Engineer: The target, a dCMP deaminase family protein, sets nonpolar and aromatic strand residues beside charged loops. How should a nanobody cover both?

Target: MRSKDPQTQVGSVIVDENHRIVSLGYNGMPRGIDDDNLPWGHGEGLDSKYLYVCHAEFNAVLNVRSGASIEGCTIYSTLFPCNECAKAIIQSGIKEVVYDSDKYADSITTIASKRLFDLAGVKYRQYKGRRPYIQYK

Starting nanobody: EVQLVESGGGLVQPGGSLRLSCAASGGTSRFDIMGWFRQAPGKEREFVAAIFMNVDAYAYADSVKGRFTISADNSKNTAYLQMNSLKPEDTAVYYCAKLNSSGRLDWGQGTLVTVSS

In silico complex, binder last:
Amino acid sequence: MRSKDPQTQVGSVIVDENHRIVSLGYNGMPRGIDDDNLPWGHGEGLDSKYLYVCHAEFNAVLNVRSGASIEGCTIYSTLFPCNECAKAIIQSGIKEVVYDSDKYADSITTIASKRLFDLAGVKYRQYKGRRPYIQYK
Amino acid sequence: EVQLVESGGGLVQPGGSLRLSCAASGGTSRFDIMGWFRQAPGKEREFVAAIFMNVDAYAYADSVKGRFTISADNSKNTAYLQMNSLKPEDTAVYYCAKLNSSGRLDWGQGTLVTVSS
Repeated sequence: MRSKDPQTQVGSVIVDENHRIVSLGYNGMPRGIDDDNLPWGHGEGLDSKYLYVCHAEFNAVLNVRSGASIEGCTIYSTLFPCNECAKAIIQSGIKEVVYDSDKYADSITTIASKRLFDLAGVKYRQYKGRRPYIQYK
Repeated sequence: EVQLVESGGGLVQPGGSLRLSCAASGGTSRFDIMGWFRQAPGKEREFVAAIFMNVDAYAYADSVKGRFTISADNSKNTAYLQMNSLKPEDTAVYYCAKLNSSGRLDWGQGTLVTVSS
């Protein structure tokens, strides 16, 4: 049985400097595991689905097509990346994070993420709405 | 649930052009990703093009690059697929898709594109 947690609706999009979508990622089970067949669903301890779910940012970085580069790209995420996703973002060479919500801003993992980004020179900013398109074409 | 209204399919000669439209209504999503997939008879449904409407970023399948252009009118929550230089192998049912709030795709009912002499 699948959890109805709103956090499962989180998505990430990686975009390059030429306005191309390079990758998409969503919260979900690792490849090859059908989350509709989980015997553990929404239980406690080892039965908690959250122990097994891959985060959207993690999946977006790993879903990059063979031969494609995400060096210098921007990642858009619905939530500020957790500390583990921040490490993946930094290691991939992404230069900017645009987040919609930092509702967990006081959590130690979000604070650690911001510290990691500051130390690595990765910029982050809150998404403020759709941008005018016509200025660059 | 999102409702997707497609239009623009039809019969066209090789080398011709068609413009598909997909208007979305209902549902909400923080990130607006719309796109097109197609399915030829006896084949698996395949990706054609997508647009990230929030920043007007896009992706194309290799088979359509340079011939198809995806665009959007954000005020109408509508995506467009301009298909130029059509070939017989582009014949398929074209499905509009939109990312829903659960991170899954919602699908239109499809519109047939036939490229034939």

Analyst: Every judgment of binding here comes from scoring predicted structures, with nothing measured. Numbering is sequential along each chain, with no antibody scheme. Residues that mutate, or make or lose contacts, are the binder's; their partners are the target's.

Engineer: The first step is R30F+I33L+N54L. In CDR1, Arg30 forms a salt bridge with the target's Asp100, and Ile33 grazes Val13, Leu24 and Tyr26. In CDR2, Asn54 hydrogen-bonds to Tyr127. Does this make a better binder?

Analyst: Yes, in the prediction, and it becomes the current lead. Phe30 lies against Tyr76, Ser77, Thr78, Val98, Tyr99, Asp100 and Tyr127. Leu33 meets Leu24, and Leu54 spans Tyr76 and Tyr127. Together, the buried surfaces probably outweigh the lost polar bonds.

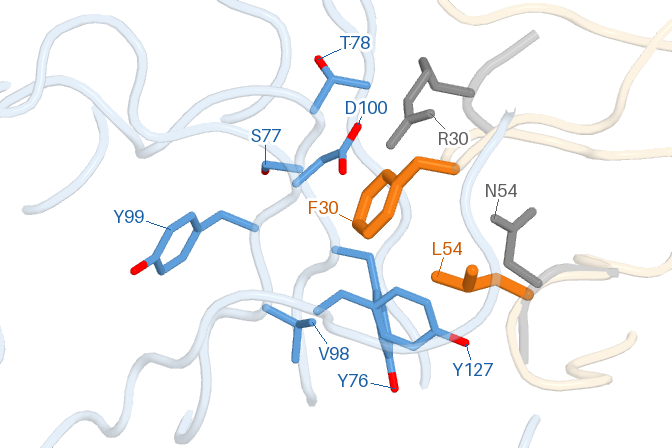
R30F and N54L near the target's Tyr76, Asp100 and Tyr127, with old side chains gray, new ones orange and target residues blue. Dashes in these pictures mark polar contacts in a single prediction; the text follows the consensus of the predictions, so the two can differ.

Engineer: In V55I+Y58T+L99R, Val55 contacts His19 and Tyr76. Tyr58 pairs backbones with His19 and Ile21, also touching Asn18 and Arg20. CDR3's Leu99 brushes Leu24. The variant and the current lead bind about equally: true or false?

Analyst: False; predicted binding improves, and all three mutations carry forward. Ile55 covers Val15 and Tyr76, Arg99 rests on Tyr26, and Ser101 gains a hydrogen bond to Gln9's backbone. Thr58 keeps the backbone pairing, which needs no aromatic ring.

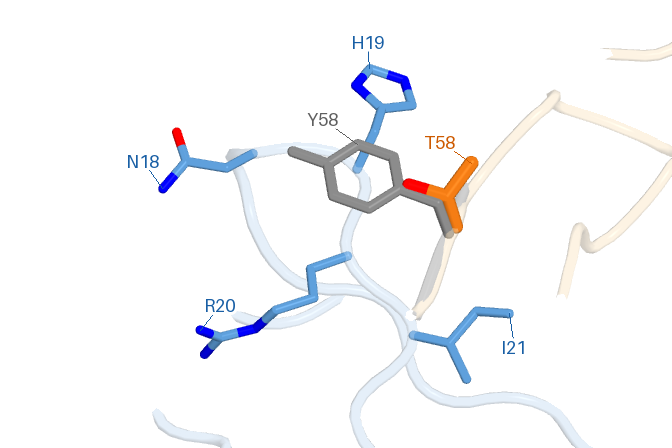
Y58T beside the target's Asn18, His19, Arg20 and Ile21.

Engineer: With Ile55 on Val15 and Tyr76, and Ser101 bonded to Gln9, what's the verdict on I55V+S101P?

Analyst: Neutral: computed binding is about unchanged, so the current lead stays. Val55 loses Val15, and Pro101 touches Gln9 without the hydrogen bond. Neither lost contact seems essential here.

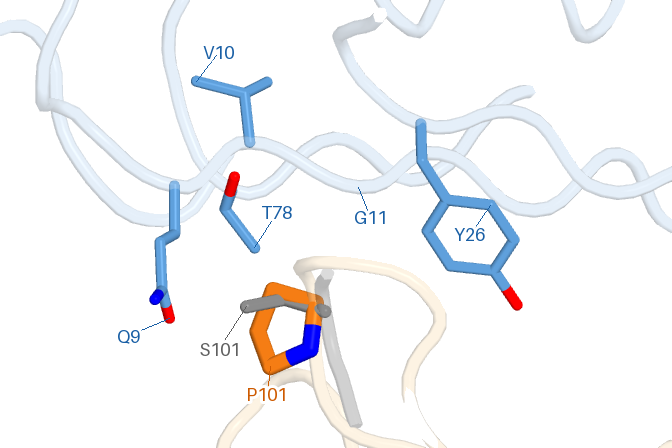
S101P near the target's Gln9, Val10 and Gly11.

Engineer: Leu33 sits on Leu24, Leu54 on Tyr76 and Tyr127, and Ser101 on Gln9. Would L33R+L54I+S101W help?

Analyst: Probably not; the model looks far worse. The binder shifts, Arg33 and Trp101 make only glancing contact, Ile54 misses Tyr76, and Phe30 loses Ser77, Thr78 and Tyr99. Charge beside nonpolar Leu24 may contribute.

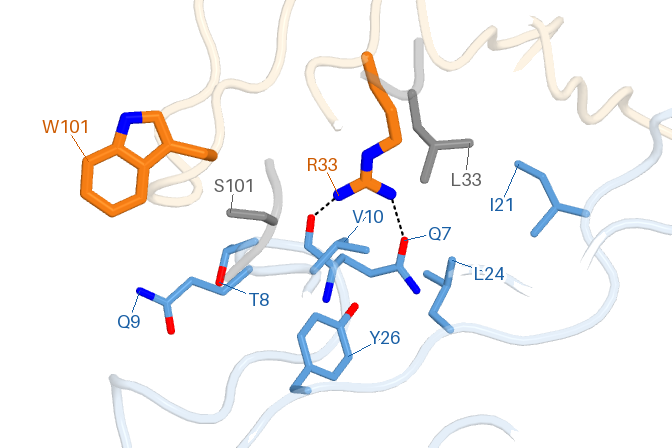
L33R and S101W near the target's Gln9, Val10 and Leu24.

Engineer: Ile55 covers Val15 and Tyr76, Ala59 touches Ile21, and Ser102 skims Gln9 and Tyr26. True or false: I55L+A59D+S102R would outperform the current lead.

Analyst: False, it is expected to underperform badly. The pose moves, Leu55 misses Val15, and Leu33 leaves Leu24. Asp59 puts a carboxylate against Ile21, plausibly a costly place to shed water.

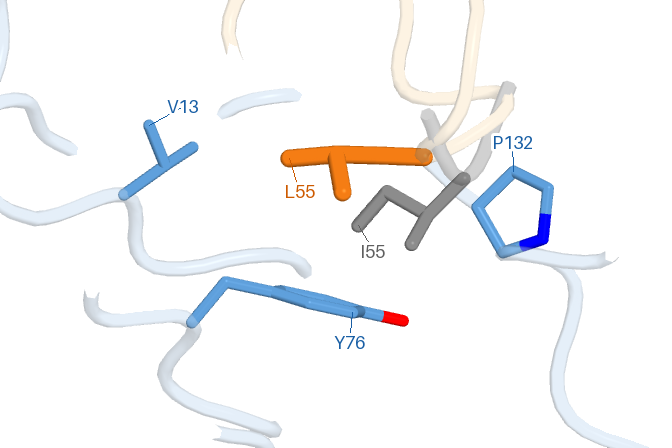
I55L near the target's Val13 and Tyr76, with the old binder laid onto the new pose.

Engineer: Phe30 fills the patch from Tyr76 to Tyr127, and Phe52 contacts Val13, Ile21 and Tyr76. F30W+F52Y: gain, loss or wash?

Analyst: A predicted loss. Trp30 misses Tyr76 and Val98, and Leu54 loses Tyr76, although CDR2 gains bonds to Arg130. Tyr52 keeps the same partners. The larger ring or added hydroxyl may fit less well.

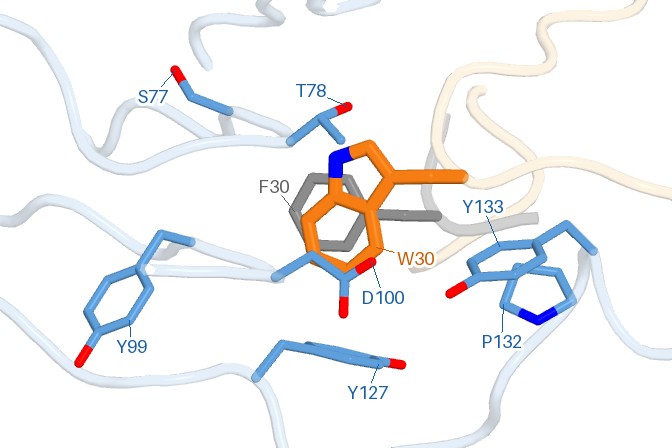
F30W among the target's Ser77, Thr78, Tyr99 and Tyr127.

Engineer: Leu54 and Ile55 share Tyr76, and reach Tyr127 and Val15 respectively. Does L54Y+I55H improve the binder?

Analyst: No, it is predicted to be far worse, with no reliable placement on the target. Two more polar rings may suit this spot poorly, but there are no trustworthy contacts to check.

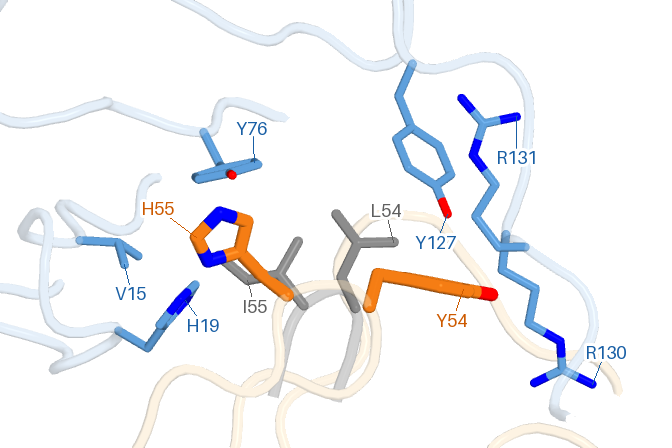
L54Y and I55H with the target's Val15, Tyr76 and Tyr127.

Engineer: Phe31 lies on Gly11, Ser12, Val13, Tyr26 and Thr78, while Ala50 hardly reaches Ile21. I claim F31L+A50F ties with the current lead. True?

Analyst: False; it binds better in the model and becomes the current lead. Leu31 trades Tyr26 for Tyr76, while Phe50 still only grazes Ile21. Phe30 adds Arg131, Phe52 adds Val15, and Met53's backbone bonds to Arg130. The smaller leucine may let the loops settle, though neither mutation is isolated.

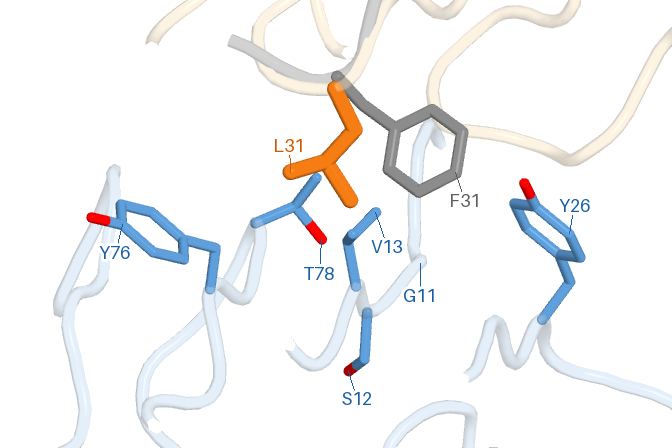
F31L against the target's Gly11, Val13, Tyr26 and Tyr76.

Engineer: Leu54 now adds a backbone bond to Arg130. Ser101 touches Gln9 and pairs backbones with Gly11, and Ser102 brushes Gln9, Val10 and Tyr26. Your verdict on L54R+S101P+S102R?

Analyst: Unfavourable, with much weaker predicted binding. Arg54 loses Tyr76 and sits near the target's Arg131, probably repelling it. Pro101, which has no backbone NH, loses the Gly11 bond, and Arg102 contributes little contact.

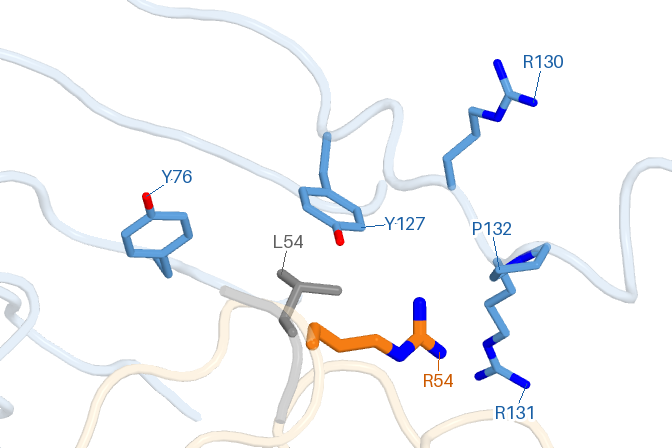
L54R near the target's Tyr76, Arg130 and Arg131.

Engineer: Phe50 grazes Ile21, and Ala57 nestles against Val15 and His19. Would F50W+A57D be better?

Analyst: Probably not; the prediction is far worse and yields no dependable pose. Charge against Val15 or extra bulk could be responsible.

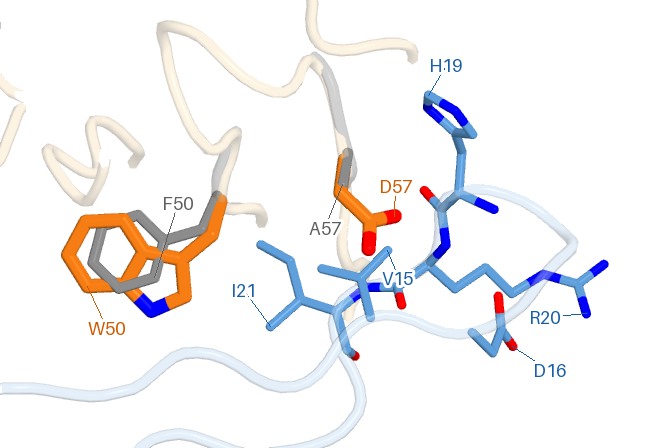
F50W and A57D near the target's Val15, His19 and Ile21, with the variant laid onto the earlier pose.

Engineer: Phe52 covers Val13, Val15, Ile21 and Tyr76. Ile55 shares Val15 and Tyr76, and Ser101 bonds to Gly11. True or false: F52Y+I55V+S101T would beat the current lead.

Analyst: False, it falls far behind in the model. Tyr52 loses Val15 and Tyr76, Val55 loses Val15, and Thr101 loses Gly11. Val55 was tolerated earlier and Tyr52 appeared in another weaker variant, so the hydroxyl is a suspect.

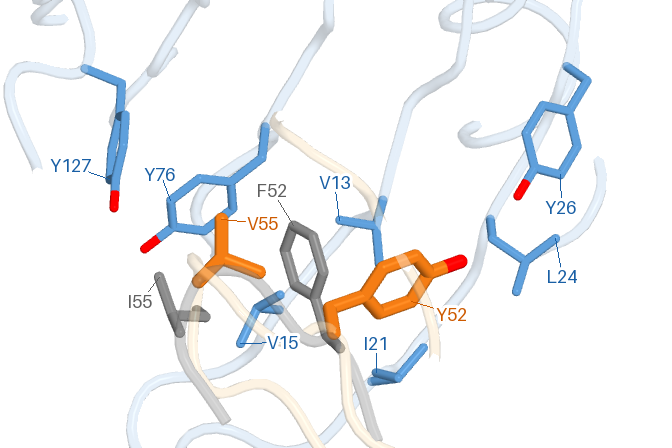
F52Y and I55V by the target's Val13, Val15, Ile21 and Tyr76.

Engineer: Leu33 contacts Leu24, Leu54 contacts Tyr76, Tyr127 and Arg130, and Ala59 contacts Ile21. A quick check on L33Y+L54E+A59S: gain, loss or wash?

Analyst: A large computed loss. The binder shifts, Tyr33 moves to Val13, and Ser59 stays on Ile21. Glu54 drops Tyr76 and forms no salt bridge with the nearby arginines, so its charge seems to buy nothing.

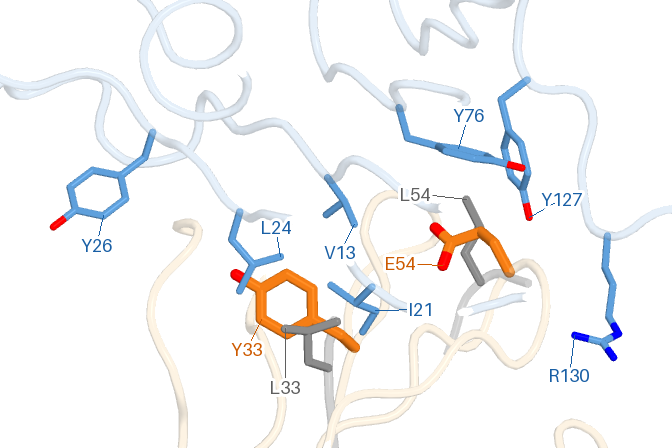
L33Y and L54E near the target's Val13, Leu24, Tyr76 and Arg130.

Engineer: Thr28 rests on Tyr133, and Leu33 on Leu24. Does T28R+L33E make a better binder?

Analyst: No, a far worse one by prediction. Arg28 adds Pro132, but Glu33 leaves Leu24, the pose shifts, and Phe30 and Leu31 shed contacts. Either charge at position 33 accompanies a displaced binder, suggesting a nonpolar preference.

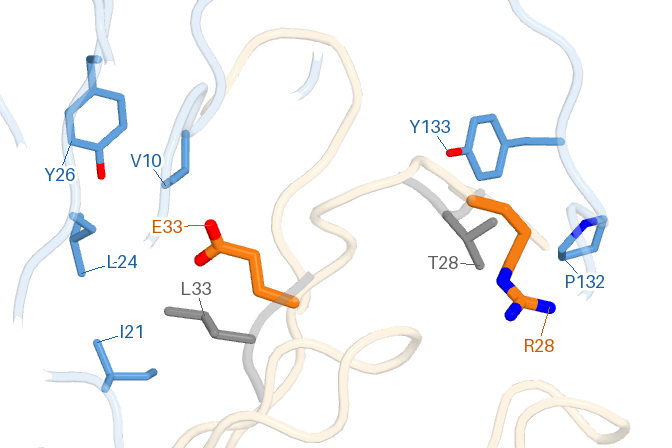
T28R and L33E near the target's Leu24, Pro132 and Tyr133.

Engineer: Phe30 touches Ser77, Thr78, Tyr99, Asp100, Tyr127 and Arg131, while Phe52 covers the Val13 patch. F30G+F52Y binds about as well as the current lead: true or false?

Analyst: False; expected binding is far weaker, and the model cannot place it with confidence. Glycine removes the whole ring, probably a major cost, though Tyr52 may share the blame.

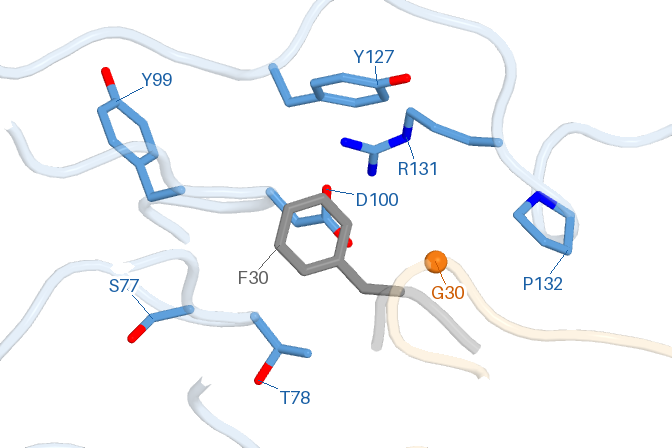
F30G amid the target's Ser77, Thr78, Tyr99 and Tyr127.

Engineer: Phe30 occupies that same patch, Leu54 spans Tyr76 and Tyr127, and Ala57 meets Val15 and His19. What's the verdict on F30I+L54D+A57G?

Analyst: Strongly unfavourable in the prediction, with no credible pose. All three mutations remove nonpolar surface, which may add up.

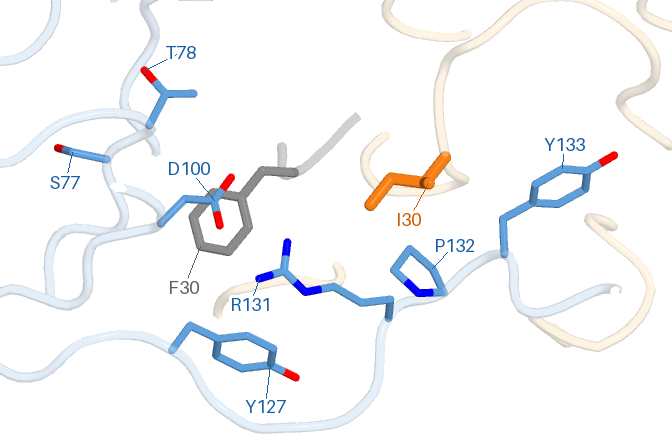
F30I near the target's Thr78, Asp100 and Tyr127, with the variant laid onto the earlier pose.

Engineer: Leu54 lies on the two tyrosines, Asp56 forms a salt bridge with Arg130, and Ser101 bonds to Gly11. Would L54G+D56E+S101P help?

Analyst: Probably not; modelled binding is far worse. The pose shifts, Gly54 keeps only a backbone bond to Tyr127, Glu56 loses the salt bridge, and Pro101 merely brushes Gln9. Losing packing and polar links together likely loosens the fit.

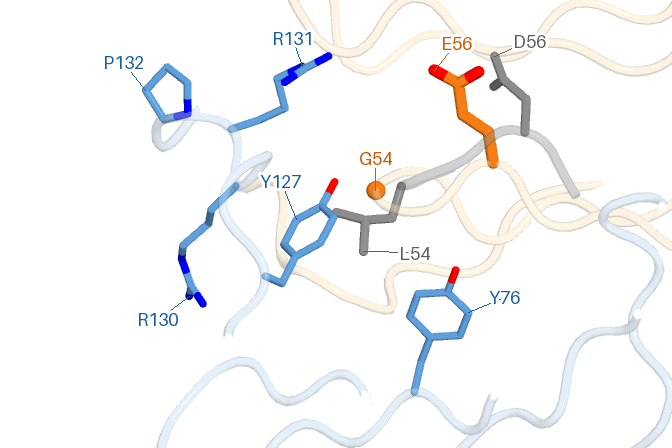
L54G and D56E near the target's Tyr76, Tyr127 and Arg130.

Engineer: Which design comes out best, and what does this target want?

Analyst: The best carries R30F+F31L+I33L+A50F+N54L+V55I+Y58T+L99R. It has a confidently modelled interface and is predicted to bind far better than the start.

Final nanobody: EVQLVESGGGLVQPGGSLRLSCAASGGTSFLDLMGWFRQAPGKEREFVAFIFMLIDATAYADSVKGRFTISADNSKNTAYLQMNSLKPEDTAVYYCAKRNSSGRLDWGQGTLVTVSS

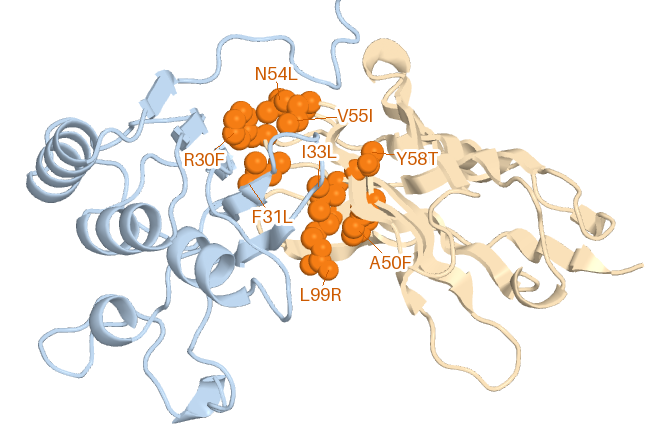
The whole final complex, with the target pale blue, the binder pale orange and side chains that differ from the start as orange spheres.

Analyst: The predictions favour a nonpolar core from CDR1 and CDR2, though grouped mutations leave individual credit uncertain. That means phenylalanine at binder positions 30 and 52, leucine at 31, 33 and 54, isoleucine or possibly valine at 55, and alanine at 57 and 59. These cover the target's Val13, Val15, Ile21, Leu24, Tyr76 and Tyr127. Around them, the favoured design keeps the binder's Thr58 backbone paired with the target's His19 and Ile21, Asp56 bridged to Arg130, and Arg99 on Tyr26. The predictions argue against shrinking or enlarging the binder's Phe30, adding a hydroxyl at 52, or placing charge at 33, 54, 57 or 59.